# Nanobody substitutions modelled against a flavin reductase family protein

The target was a flavin reductase family protein from Gemmatimonadota: MAVAPAVFRHVLGHLAGGVTVVTTRDDAGRHHGLTATAVCSVSLDPPLVLASLEREANTHGIIERSGVFALNFLADTEREVAVRFATTPDDKFQDLAVTTAHTGSPLLQGAVAWCDCVVVKSVEAGDHTVFIGRVEAAEVRRPEEPRPLVHYAGRWATLCD

The starting binder was a nanobody (VHH) of 114 residues: QVQLVESGGGLVQAEGSLRLSCLVSGDTSSVSAMGWYRQAPGKQREFVARISKRGGIGYADSVRGRFTISKDNSKKTLYLQMGSLQPEDTAVYYCRLYNIDDYWGQGTQVTVSS

Residues are numbered sequentially along each chain, without an antibody numbering scheme. The target site combined a strand surface, including Val118, Val119, Val120, Lys121, Arg134 and Glu136, with the helical stretch from Glu64 to Ser66. The binder's CDR1 and CDR3 faced the strands, while CDR2 reached the helix. All structures were computed, and every gain, loss or tie below is an estimate rather than a measurement. Substitutions always refer to the binder, and each mutant was built from, and compared with, the best design so far, termed the current lead.

## 1. p.Ile100Ala

Ile100 in CDR3 rested against target Val120 and made a backbone hydrogen bond to target Arg134. Its replacement was strongly disfavored by the calculation, and no reliable binding pose emerged. Alanine probably left too little hydrocarbon to cover this nonpolar patch.

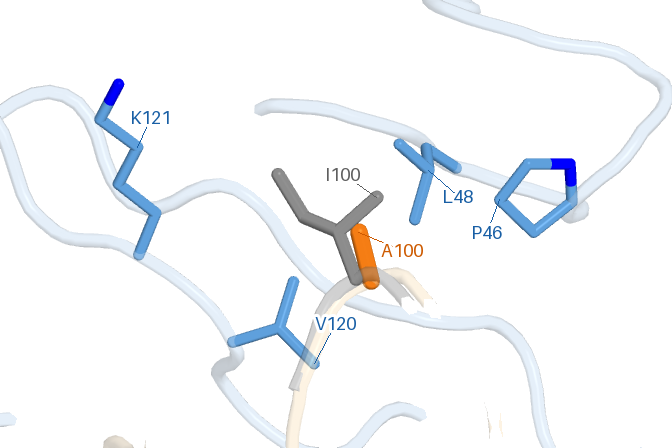
The p.Ile100Ala substitution near target Leu48, Val120 and Lys121, with the old side chain gray, the new one orange and target residues blue. Here and below, any dashes link polar atoms that lie close in one sampled model; only those that persist from model to model count as bonds in the text.

## 2. p.Ser52Gly/p.Gly55Asp

In CDR2, Ser52 hydrogen-bonded to the backbone of target Arg65, which Gly55 only grazed. The calculation strongly disfavored the pair and could not place the binder with confidence. Losing the serine hydroxyl or restricting the flexible glycine position could each have been responsible.

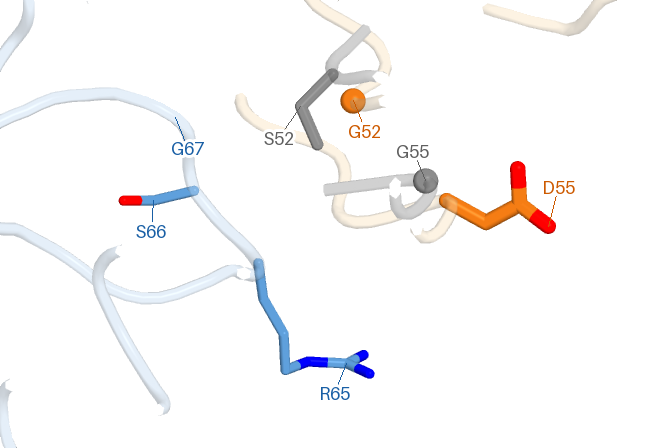
The p.Ser52Gly/p.Gly55Asp substitutions beside target Arg65, Ser66 and Gly67.

## 3. p.Arg50Leu

Arg50 in CDR2 lay against target Val118. This mutant was favored and became the current lead. Leu50 kept the contact, while framework Tyr37 and Phe47 gained packing against target His102, and Ile100 against target Leu48. A shorter, uncharged side chain plausibly suited the valine and let the framework approach.

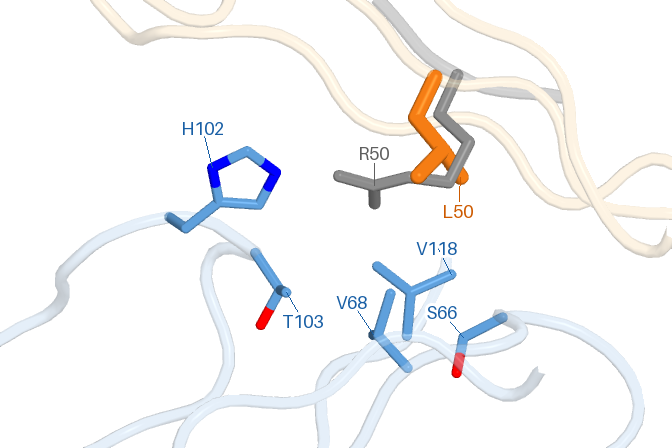
The p.Arg50Leu substitution near target Val68, His102 and Val118.

## 4. p.Leu50Trp/p.Tyr98Asp

Leu50 and CDR3 Tyr98 both contacted target Val118. Changing them together was heavily disfavored, leaving no dependable model of the complex. Tryptophan may have been too bulky, or aspartate a poor partner for a nonpolar surface.

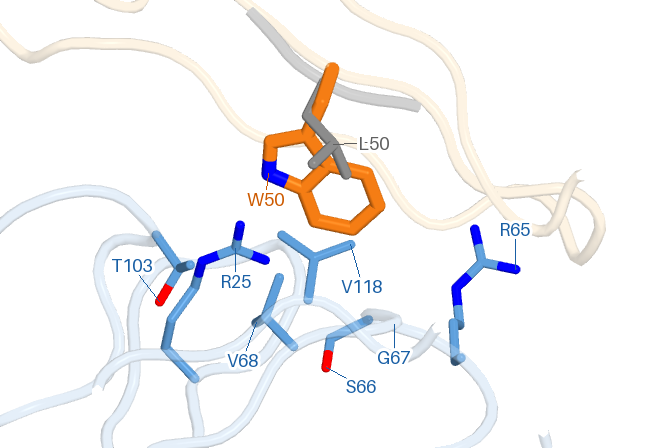
The p.Leu50Trp substitution, overlaid on the earlier design's pose, near target Arg25, Val68 and Val118.

## 5. p.Arg96His

Arg96 in CDR3 formed a salt bridge with target Glu136 but lay near the like charge of target Arg134. The calculation came out strongly against histidine. His96 and the Asn99 backbone hydrogen-bonded to target Arg134, which lost its backbone bond from Ile100 and its packing with Asp102. Those losses and the missing salt bridge apparently outweighed the new bonds in this background.

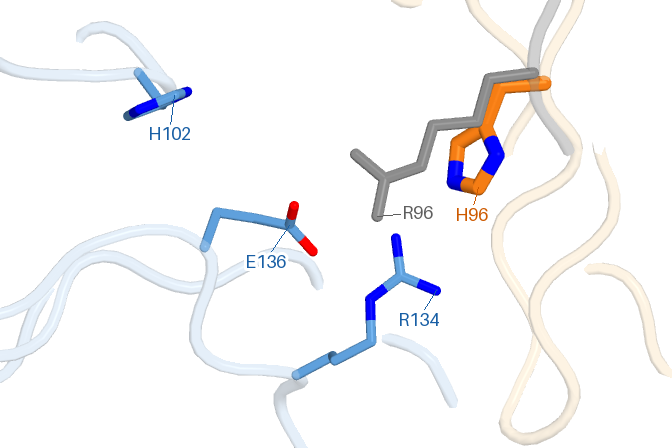
The p.Arg96His substitution beside target His102, Arg134 and Glu136.

## 6. p.Ser32Gln/p.Gly56Asn

Ser32 in CDR1 hydrogen-bonded to the backbone of target Val119 and touched target Val120; Gly56 in CDR2 bonded backbone to backbone with target Arg65. The mutant was strongly disfavored, and its placement was uncertain. Both positions lay close to the target's main chain, where either larger side chain may have lacked room.

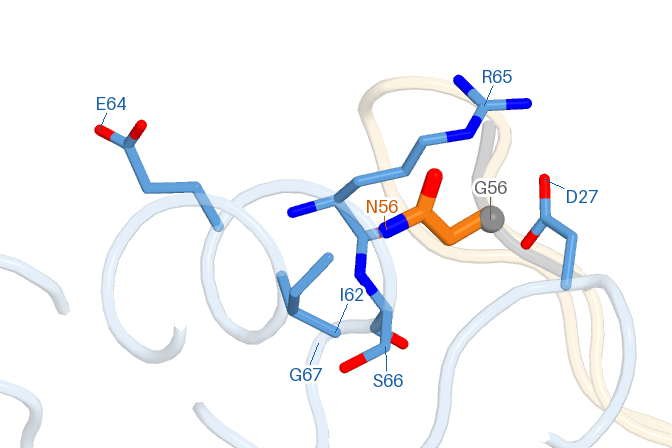
The p.Gly56Asn substitution, overlaid on the earlier design's pose, near target Glu64, Arg65 and Ser66.

## 7. p.Ser32Ala/p.Ala33Ser/p.Leu50Arg

Ser32 engaged target Val119 and Val120, neighboring Ala33 brushed target Val118, and Leu50 rested against that same valine. Favored by the calculation, this combination became the current lead.

Ala32 lost the hydrogen bond but stayed against target Val120, and Ser33 lightly touched target Val118 and Val119. Arg50 retained the Val118 contact, while the framework's packing against target His102 disappeared. Because position 50 had simply reverted, the gain over the starting design belonged to the CDR1 pair. Alanine may have suited the valine surface, but neither substitution was tested alone.

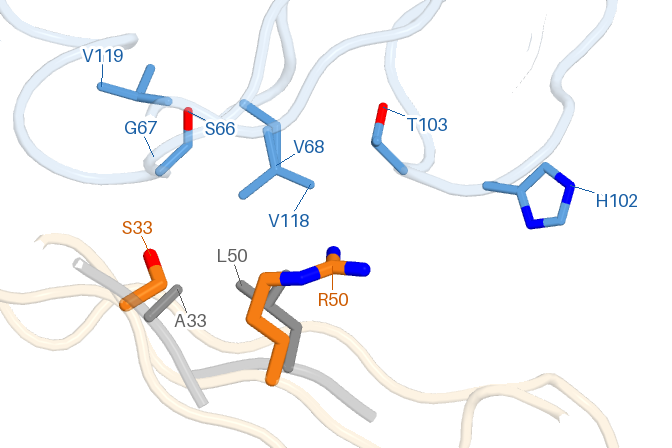
The p.Leu50Arg and p.Ala33Ser substitutions near target His102, Val118 and Val119.

## 8. p.Ser52Arg/p.Gly56Thr/p.Asn99Thr

Ser52 and Gly56 both bonded to the backbone of target Arg65, while Asn99 in CDR3 skimmed target Val120 and Arg134. The calculation weighed heavily against this mutant and found no convincing pose. Crowding of CDR2 against the helix was a plausible cause, though the three effects could not be separated.

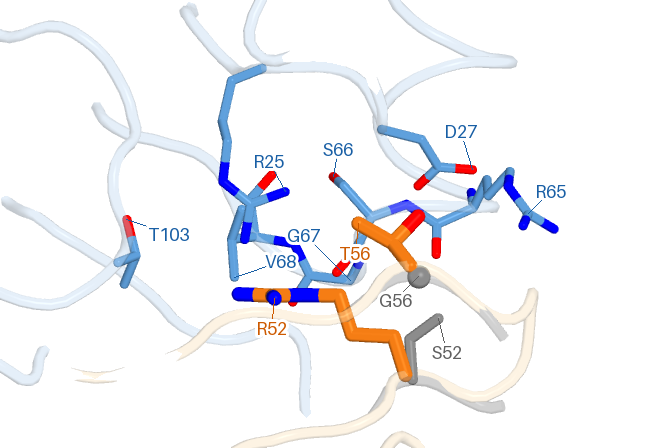
The p.Ser52Arg and p.Gly56Thr substitutions, overlaid on the earlier design's pose, near target Arg25, Arg65 and Ser66.

## 9. p.Ala32Leu/p.Arg96Glu

Ala32 touched target Val120, and Arg96 paired with target Glu136 beside target Arg134. This mutant was strongly disfavored and could not be positioned reliably. Leucine may have overfilled a tight space, or glutamate may have been repelled by target Glu136 despite the nearby arginine.

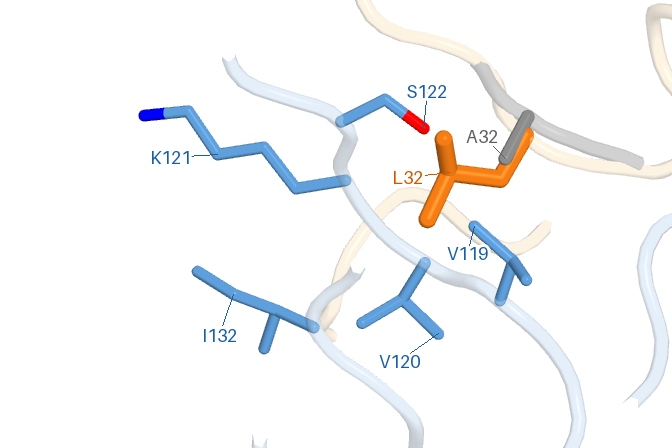
The p.Ala32Leu substitution, overlaid on the earlier design's pose, near target Val119, Val120 and Lys121.

## 10. p.Ser52Gly/p.Gly55Val/p.Ile100Val

Ser52 bonded to target Arg65, Gly55 lay at that residue's edge, and Ile100 contacted target Leu48. The calculation strongly disfavored the combination, with no trustworthy pose. Removing a hydroxyl, stiffening CDR2 and shortening a hydrophobic side chain could all have contributed.

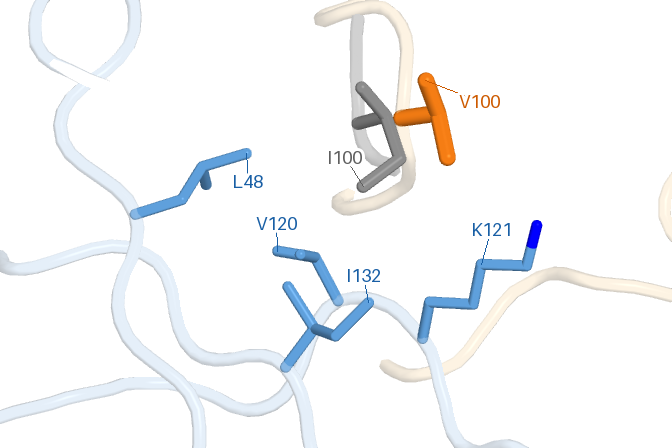
The p.Ile100Val substitution, overlaid on the earlier design's pose, near target Leu48, Val120 and Ile132.

## 11. p.Ala32Asn/p.Arg50Ile/p.Ser52Thr

Ala32 met target Val120, Arg50 met target Val118, and Ser52 bonded to the target Arg65 backbone. Together, the substitutions were strongly disfavored.

Asn32 hydrogen-bonded to target Val119 and lay against both it and Val120. Thr52 preserved the serine's bond and added packing against target Arg65 and Ser66, while the Ile57 backbone bonded to target Asp27. However, Ile50 only grazed target Val118, and Ile100 left target Leu48. The lost hydrophobic packing may have mattered more than the added polar contacts.

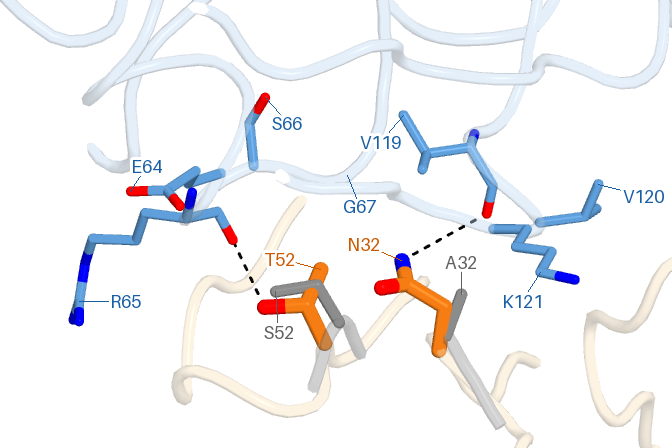
The p.Ser52Thr and p.Ala32Asn substitutions near target Arg65, Ser66, Val119 and Val120.

## 12. p.Ile100Leu

Ile100 lay against target Leu48. The calculation was essentially indifferent to leucine, and the current lead was retained. Leu100 leaned instead on target Lys121, whose side chain has a long aliphatic portion. Set beside the alanine result, this suggested that hydrophobic bulk mattered more than exact branching.

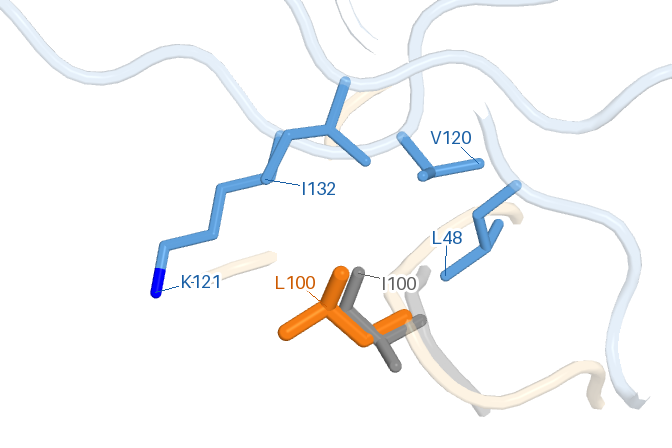
The p.Ile100Leu substitution among target Leu48, Val120, Lys121 and Ile132.

## 13. p.Arg96His/p.Asn99Ala

Arg96 formed its salt bridge with target Glu136 close to target Arg134, and Asn99 lightly touched target Val120 and Arg134. The calculation favored this pair, which became the current lead.

His96 hydrogen-bonded to target Arg134, and Ala99 only brushed target Val120. New packing joined Ala32 to target Val119, Phe47 to target His102 and Tyr98 to target Arg134. Ile100 lost target Leu48, and Asp102 no longer lay flush against target Arg134. Since histidine alone had been strongly disfavored in mutant 5, its value seemed to depend on context: perhaps the smaller residue 99, or the intervening changes at 32, 33 and 50.

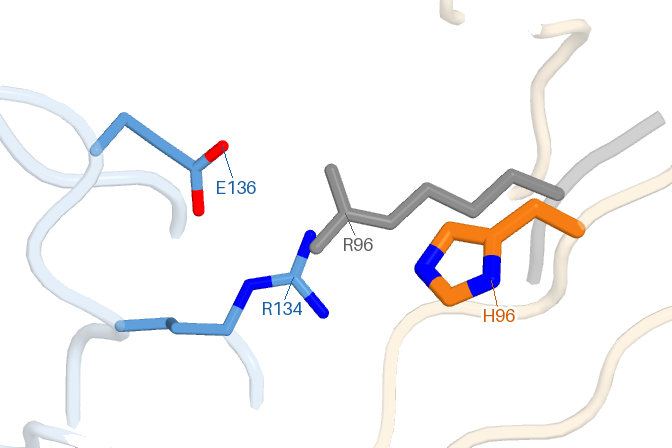
The p.Arg96His substitution beside target Arg134 and Glu136.

## 14. p.Arg50Thr/p.Gly58Glu/p.Ile100Val

Arg50 contacted target Val118 near the like charge of target Arg25, which Gly58 grazed, and Ile100 now rested on target Lys121. This mutant was heavily disfavored and yielded no credible pose. Any charge benefit near target Arg25 may have been outweighed by shortening two packing residues or by replacing the glycine.

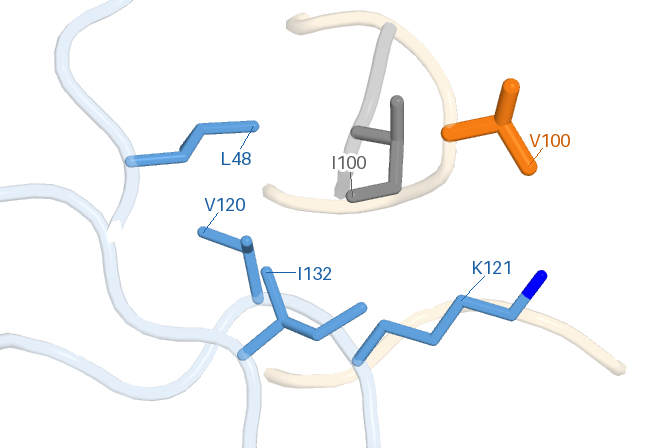
The p.Ile100Val substitution, overlaid on the earlier design's pose, near target Leu48, Val120 and Lys121.

## 15. p.Arg54Gly/p.Gly55Ser/p.Ala99Ser

Arg54 in CDR2 lay along target Glu64, formed a salt bridge with it, and bonded through its backbone to target Arg65. Gly55 and Ala99 made marginal contact with target Arg65 and Val120, respectively. The mutant was disfavored by the calculation. Gly54 kept the backbone bond and both serines remained peripheral, making loss of the Glu64 interaction the likeliest explanation.

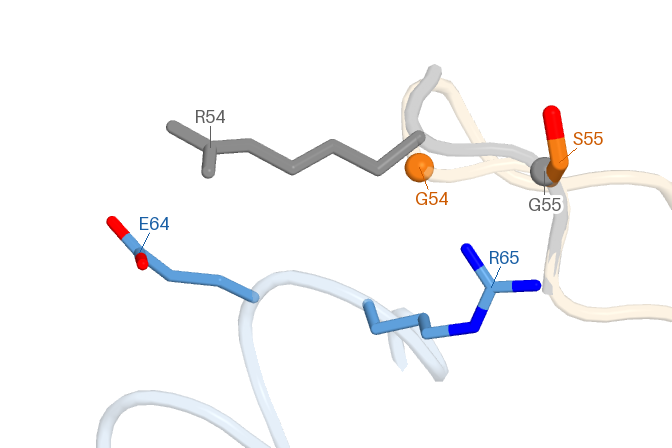
The p.Arg54Gly and p.Gly55Ser substitutions beside target Glu64 and Arg65.

## The final design and the target's preferences

Mutant 13 was the best overall, carrying p.Ser32Ala/p.Ala33Ser/p.Arg96His/p.Asn99Ala. The calculation strongly favored it over the starting design and modelled its interface with confidence.

Its sequence was: QVQLVESGGGLVQAEGSLRLSCLVSGDTSSVASMGWYRQAPGKQREFVARISKRGGIGYADSVRGRFTISKDNSKKTLYLQMGSLQPEDTAVYYCHLYAIDDYWGQGTQVTVSS

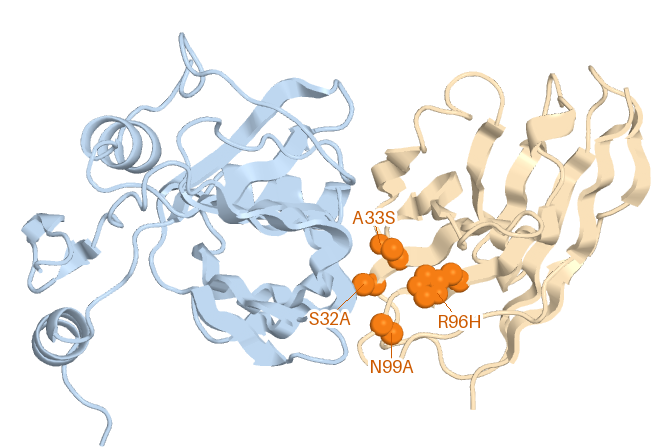
The final complex, with the target pale blue, the binder pale orange and side chains that differ from the start shown as orange spheres.

Along the target's strands, the predictions favored a small binder residue at 32 against Val119 and Val120, leucine or arginine at 50 and tyrosine at 98 over Val118, and isoleucine or leucine at 100. Target Arg134 was held by binder Tyr37, His96, Tyr98 and a salt bridge from Asp102, although His96 was favored only alongside Ala99 in the later background. At the helix, the preferred CDR2 kept Ser52 and Gly56 bonded to the target Arg65 backbone, and Arg54 paired with target Glu64.

The predictions argued against shrinking binder residue 100, enlarging 32 or 56, or removing the side chains of Ser52 and Arg54. Only the first was supported by a single substitution; the others were inferred from combined changes.